Student: A tryptophan sits in a loop at this site, near an acidic helix. What is the protein?

Tutor: A putative proteic killer suppression protein from Microbacterium, possibly just one domain. All structures and binding effects here are computed, not measured.

Student: The target reads: MQLQFGDEELEHLAYETVSGADGWPAPLLRRYRRVLQMISAATSPADLEALLSLRVLSAPSGVASGATLRIDDEHRLRVSYPRVNSGAVAVIEAVEQD

The starting antibody Fv, numbered sequentially along each chain, reads: VH: QVQLVQSGAEVKKPGSSVKVSCKASGGISRYYNASWVRQAPGQGLEWMGWINRRRGITNYAQKFQGRVIITADESSNTAYMELNSLKSEDTAVYYCAKINGIFDSSTETINNLVFEIWGQGTMVTVSS VL: DIVLTQTPLSLPVSLGDQASISCRSSQSLVDSNGITSLHWYLQKPGQSPKLLIYKLSNRESGVPDRFSGSGSGTDFTLKISRVEAEDLGVYFCSQGLSGESVTFGAGTKLELK

In silico complex, binder last:
Amino acid sequence: MQLQFGDEELEHLAYETVSGADGWPAPLLRRYRRVLQMISAATSPADLEALLSLRVLSAPSGVASGATLRIDDEHRLRVSYPRVNSGAVAVIEAVEQD
Amino acid sequence: QVQLVQSGAEVKKPGSSVKVSCKASGGISRYYNASWVRQAPGQGLEWMGWINRRRGITNYAQKFQGRVIITADESSNTAYMELNSLKSEDTAVYYCAKINGIFDSSTETINNLVFEIWGQGTMVTVSS
Amino acid sequence: DIVLTQTPLSLPVSLGDQASISCRSSQSLVDSNGITSLHWYLQKPGQSPKLLIYKLSNRESGVPDRFSGSGSGTDFTLKISRVEAEDLGVYFCSQGLSGESVTFGAGTKLELK
Repeated sequence: MQLQFGDEELEHLAYETVSGADGWPAPLLRRYRRVLQMISAATSPADLEALLSLRVLSAPSGVASGATLRIDDEHRLRVSYPRVNSGAVAVIEAVEQD
Repeated sequence: QVQLVQSGAEVKKPGSSVKVSCKASGGISRYYNASWVRQAPGQGLEWMGWINRRRGITNYAQKFQGRVIITADESSNTAYMELNSLKSEDTAVYYCAKINGIFDSSTETINNLVFEIWGQGTMVTVSS
Repeated sequence: DIVLTQTPLSLPVSLGDQASISCRSSQSLVDSNGITSLHWYLQKPGQSPKLLIYKLSNRESGVPDRFSGSGSGTDFTLKISRVEAEDLGVYFCSQGLSGESVTFGAGTKLELK
């Protein structure tokens, strides 16, 4: 799926070199980026949810849908899947701490 | 969970200024975009402005342009809203909120703006 | 500024009723990527607003599935399939299409008959 970001800090953390007190712990950053790679490689929300079925915390239904995915024991990723005319898009909305 | 904790209630005289603080805690990122919204007693919600903390860019609602100053302190993870030249009609609860959205560098705006998490509110009473 | 008109302003209900709240925008809220920038908040008595629904129909974390949002580019509806006591309060729609101007509807008070 094509990635978009609902928060510019999440885009910065996905692609940019981060350091110092303003960045995430390195293990969290690696897991975040790995989950993004999985989302990017998936062809649809259903394919992603089947791959991550044990890690999906919620998968609400509706006209537009989203999911909450486990990153690690303490963090989860919110994703939305807007309806678009072509292709599949996943919007990275937030990283939340339990 | 990210929590936003605001400074306490204030009583002000007309013509004075107020500065309300909003401290984020419990989050994993120090960079959050903040916005301020007010609610007069028994009234609806009125957007005042936002700050993009990483870029130091602000945008203010036209009604408050020239009277409001929104700032942030990265070292304390705190945003501030200062409202000058207070009038009795400025009596309201002032909320800070963490906002999500897409920054557009060409227009320097946060688009698709949503108020994700709200502070508890700060009552500001303006009376003589 | 984009004007949001909510109807009704007051909605008396009994517990277990279905409730439907309308929000109409003076302009389309659909961006160039097809994303609809219309959101719903609930303000319970004595509390700050809380996000319920974002970008038309996405439920925020912890929001029960009895809440659903739908609509077109200018005409939007929030539905509650079975009203519970915890759902009482004032519902606001909001648009954030461009962060140069963010606006709210006037609110709909959901209250017991």

Step one is VL Y54->F, at a framework tyrosine lying against target E93. Which way does binding move?

Tutor: Upward, in the prediction, so this becomes the incumbent. F54 still rests on E93, suggesting the hydroxyl is dispensable, and VH R54 gains a hydrogen bond to target H12.

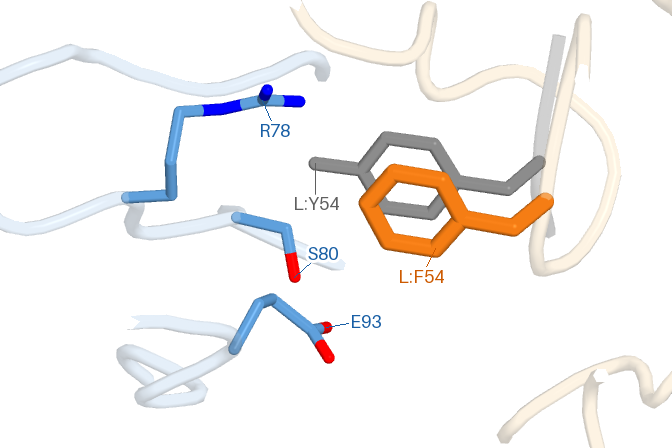
VL Y54->F beside target R78, S80 and E93, with the old side chain gray, the new orange and target residues blue. Here and below, any dashes link polar atoms that lie close in one sampled model; the description keeps to bonds found in a majority of the models.

Student: VH R54, in CDR-H2, also forms a salt bridge with target E9. Does R54->H improve on the incumbent?

Tutor: No, it is a predicted step backward, with no reliable pose. Histidine probably lacks the reach and charge this acidic helix favors.

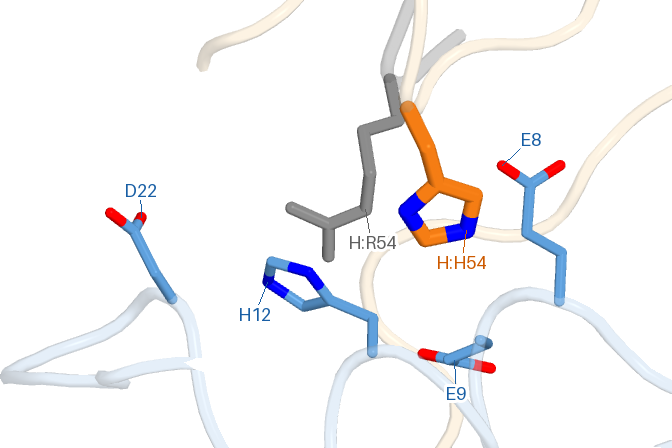
VH R54->H near target E8, E9, H12 and D22.

Student: VH S29, in CDR-H1, grazes target W24. Does S29->R hurt?

Tutor: No, predicted binding is essentially unchanged. Arginine also only grazes W24.

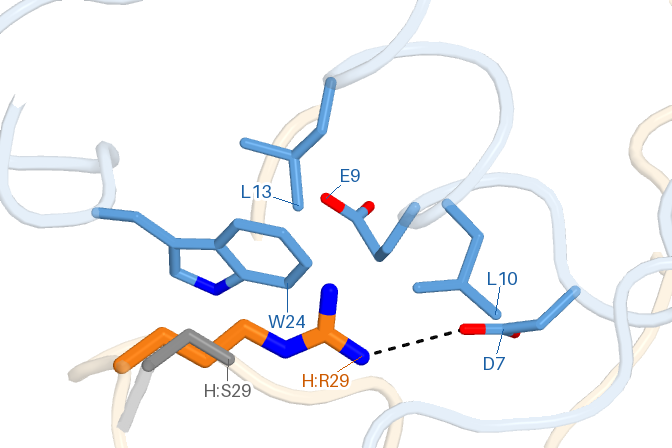
VH S29->R near target E9 and W24.

Student: Next come VH I99->K and N100->H with VL S57->G and N58->M. N100 rests on target D7, which I99 brushes; S57 brushes target A64, and N58 brushes S65 and S80. Does binding drop?

Tutor: No, it stays level in the model. H100 meets target G6 and E93, and M58 meets S80, while K99 and G57 hold nothing steadily. The pose shifts and VH I102 leaves target F5 and G6, so gains may offset losses.

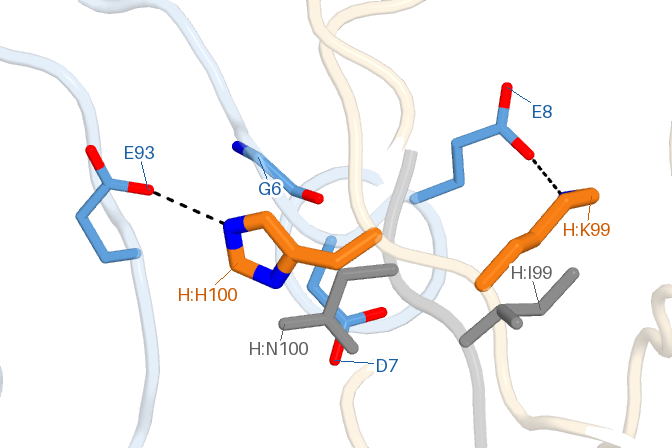
VH N100->H and I99->K near target G6, D7 and E93.

Student: VH G27 barely reaches target Q97. Which direction for G27->S?

Tutor: Neither, as computed. Serine hydrogen-bonds to target H75 and Q97, but VH I102 loses target F5, perhaps cancelling the benefit.

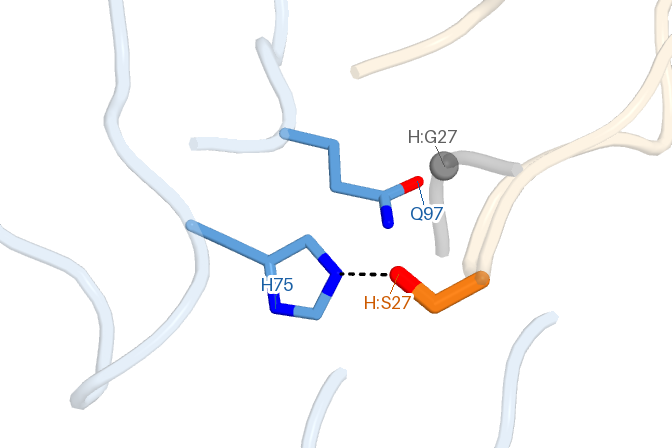
VH G27->S near target H75 and Q97, with the old binder laid onto the new pose.

Student: Is VL N58->R an improvement, given that light CDR-L2 touch on target S65 and S80?

Tutor: No, the prediction worsens. Arginine packs against S80, and the contacts don't explain the loss.

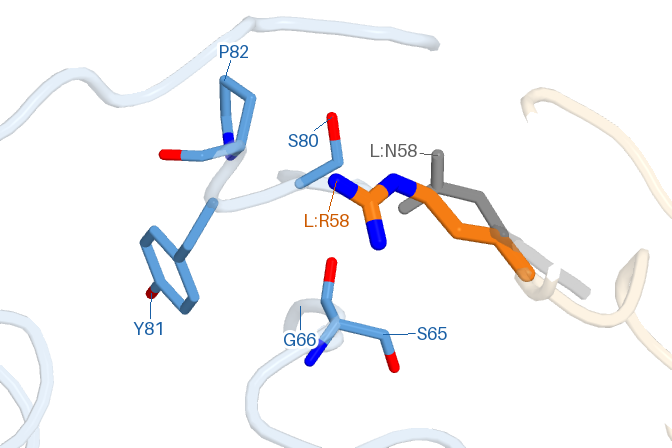
VL N58->R near target S65, S80 and P82.

Student: VH E116, in CDR-H3, skims target A94. Does E116->Y hurt?

Tutor: No, modelled binding hardly changes. The ring settles on A94, but VH R54 loses its bridge to target E9, possibly an even trade.

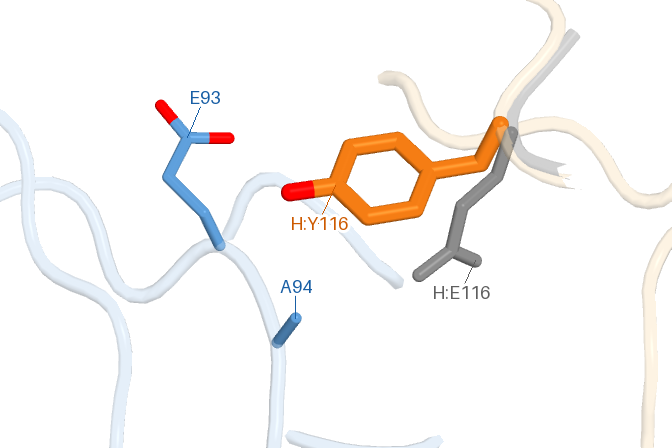
VH E116->Y near target E93 and A94.

Student: Now VH S29->N with VL I35->W, K55->Y and S61->D. S29 grazes target W24, I35 packs against P82, K55 pairs with E93, and S61 hydrogen-bonds to E96. Does binding fall?

Tutor: Yes, predicted binding falls sharply, and no dependable pose emerges. Losing the lysine's salt bridge or crowding P82 could be responsible, but this step cannot separate the edits.

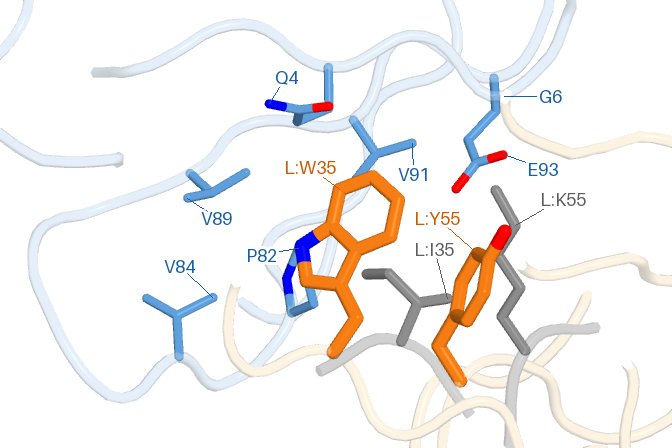
VL I35->W and K55->Y near target P82, V91 and E93.

Student: VH F103, in CDR-H3, lies against target E8. Which way with F103->N?

Tutor: Downward, by prediction. Asparagine still touches E8, but neighboring VH I102 loses target F5, G6 and D7. A hydrophobic side chain may help seat this loop.

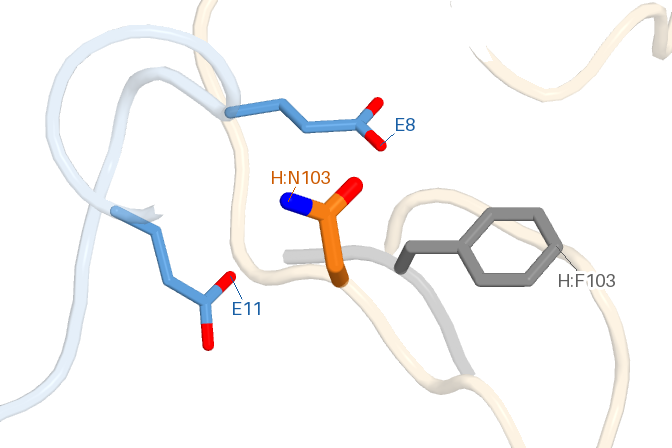
VH F103->N near target E8 and E11, with the old binder laid onto the new pose.

Student: Back to VH E116 and its faint touch on target A94. Is E116->W an improvement?

Tutor: Yes, a predicted improvement, and it is kept. Tryptophan covers A94, and VH N100 hydrogen-bonds to the backbone of target E93. Tyrosine does both too, so the edge may come from the larger ring, or from sparing VH R54's salt bridge.

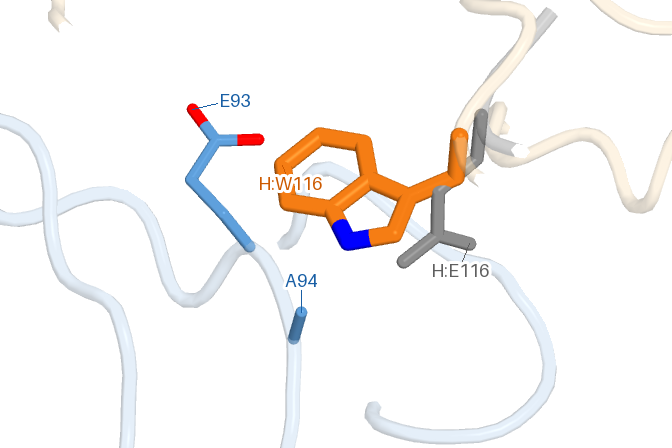
VH E116->W near target E93 and A94.

Student: Next, VL F54->Y, S57->E, N58->V and E60->K. F54 rests on target R78 and E93, S57 and N58 hydrogen-bond to S65, and E60 sits near like-charged E96. Do they hurt?

Tutor: No, computed binding is about the same. Y54 contacts target S80 and E93, E57 bridges to R83, V58 meets S65 and S80, and K60 finds no steady partner. Lost CDR-H3 contacts with target F5, D7 and E8 may offset the gains.

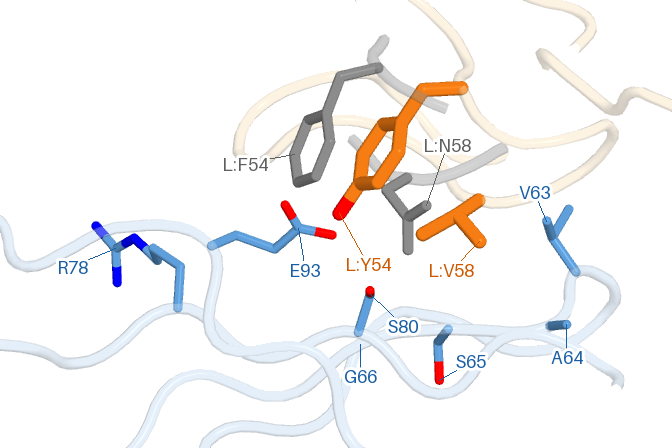
VL N58->V and F54->Y near target S65, R78, S80 and E93.

Student: VL V30, in CDR-L1, has no lasting target contact. Does V30->L lower binding?

Tutor: No, the prediction stays level. Leucine makes none either, though VL N33 picks up target Q4.

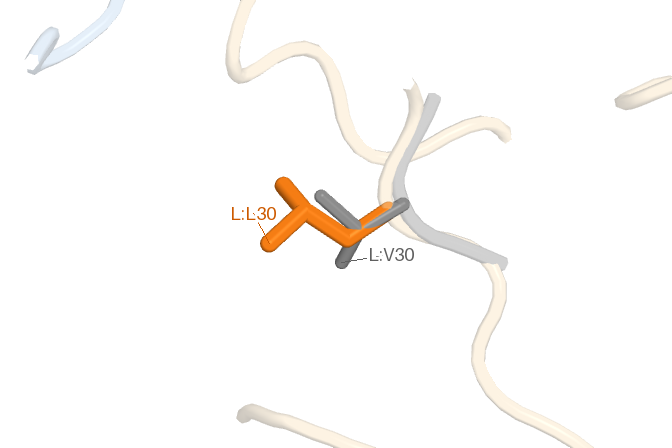
VL V30->L, with no target residue close enough to draw.

Student: What direction for VL S61->D alone, replacing the serine bonded to target E96?

Tutor: No predicted shift. Aspartate bridges to target R76 but sits near E96, so attraction and repulsion plausibly cancel. It seems unlikely to explain step eight's collapse by itself.

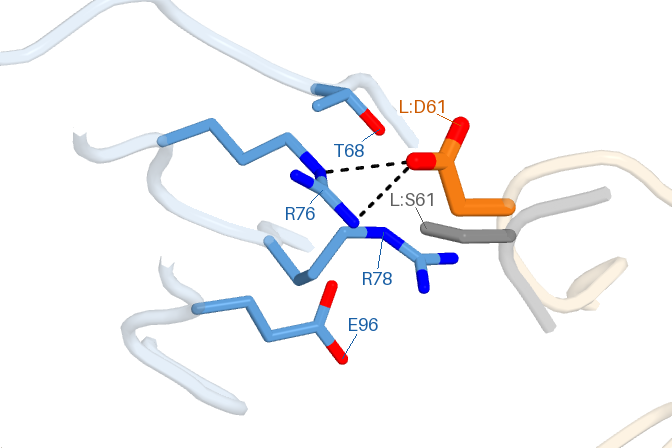
VL S61->D near target R76, R78 and E96.

Student: VH S29 still only grazes target W24. Does S29->L beat the incumbent?

Tutor: Yes, in the model, and it carries forward. Leucine packs against target E9, and VH I28 against Q97, though CDR-H3 sheds some contacts. A compact hydrophobic group may fit here better than serine or arginine.

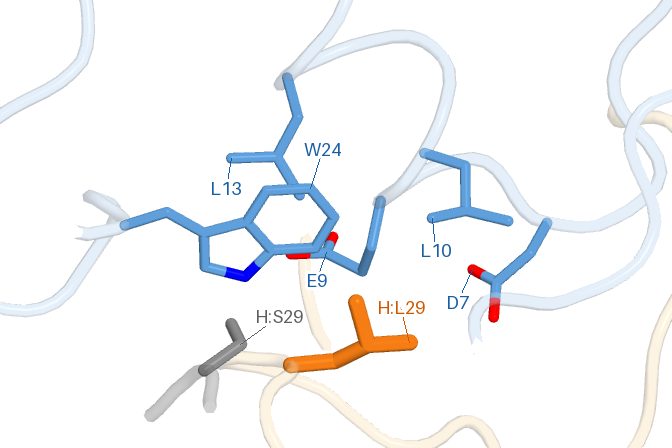
VH S29->L near target E9, L10, L13 and W24.

Student: Now VH F103->L with VL F54->Y, S61->Q and V102->I. F103 now just brushes target E8, F54 rests on S80 and E93, S61 hydrogen-bonds to R78 and E96, and V102 holds nothing. Do they hurt?

Tutor: No, together they help predicted binding, and all are kept. L103 skims target F5, E8 and E11, Y54 keeps the same partners, Q61 only brushes its own, and VL I102 remains uninvolved. VH L29 gains target W24 and VH R54 packs against E9, which may help, but no single edit can be credited.

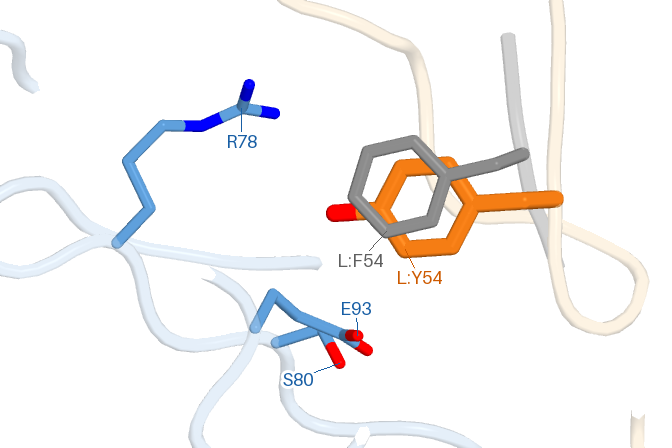
VL F54->Y near target R78, S80 and E93.

Student: Which design is best overall?

Tutor: That last one, predicted to bind far better than the start, with a confident interface. It carries VH S29->L, F103->L and E116->W, plus VL S61->Q and V102->I, with VL Y54 restored: VH: QVQLVQSGAEVKKPGSSVKVSCKASGGILRYYNASWVRQAPGQGLEWMGWINRRRGITNYAQKFQGRVIITADESSNTAYMELNSLKSEDTAVYYCAKINGILDSSTETINNLVFWIWGQGTMVTVSS VL: DIVLTQTPLSLPVSLGDQASISCRSSQSLVDSNGITSLHWYLQKPGQSPKLLIYKLSNREQGVPDRFSGSGSGTDFTLKISRVEAEDLGVYFCSQGLSGESITFGAGTKLELK

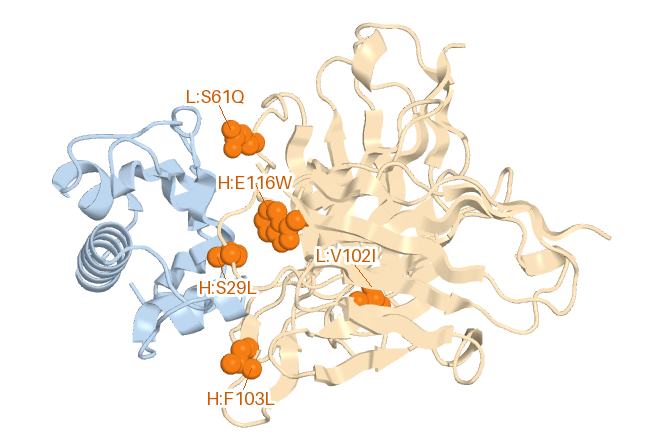
The final complex, target pale blue and binder pale orange, with side chains that differ from the start as orange spheres.

Student: So what does this target want?

Tutor: The predictions favor positive charge facing its acids: VH R54 and R55 at target E9 and E8, VH R30 at D22, and VL K55 at E93, complemented by VL E60 at target R78. They also favor hydrophobic packing: VH I28 and L29 on target W24, VH W116 and an aromatic VL 54 by E93, and VL I35 on P82. VH G101 pairs with the backbone of target G6, and nearby VH 103 seems best kept hydrophobic.

Avoid histidine at VH 54, asparagine at VH 103 and arginine at VL 58, and be wary of replacing VL I35 and K55 together. A new hydrogen bond or salt bridge often brings no predicted gain when other contacts slip or a like charge sits nearby.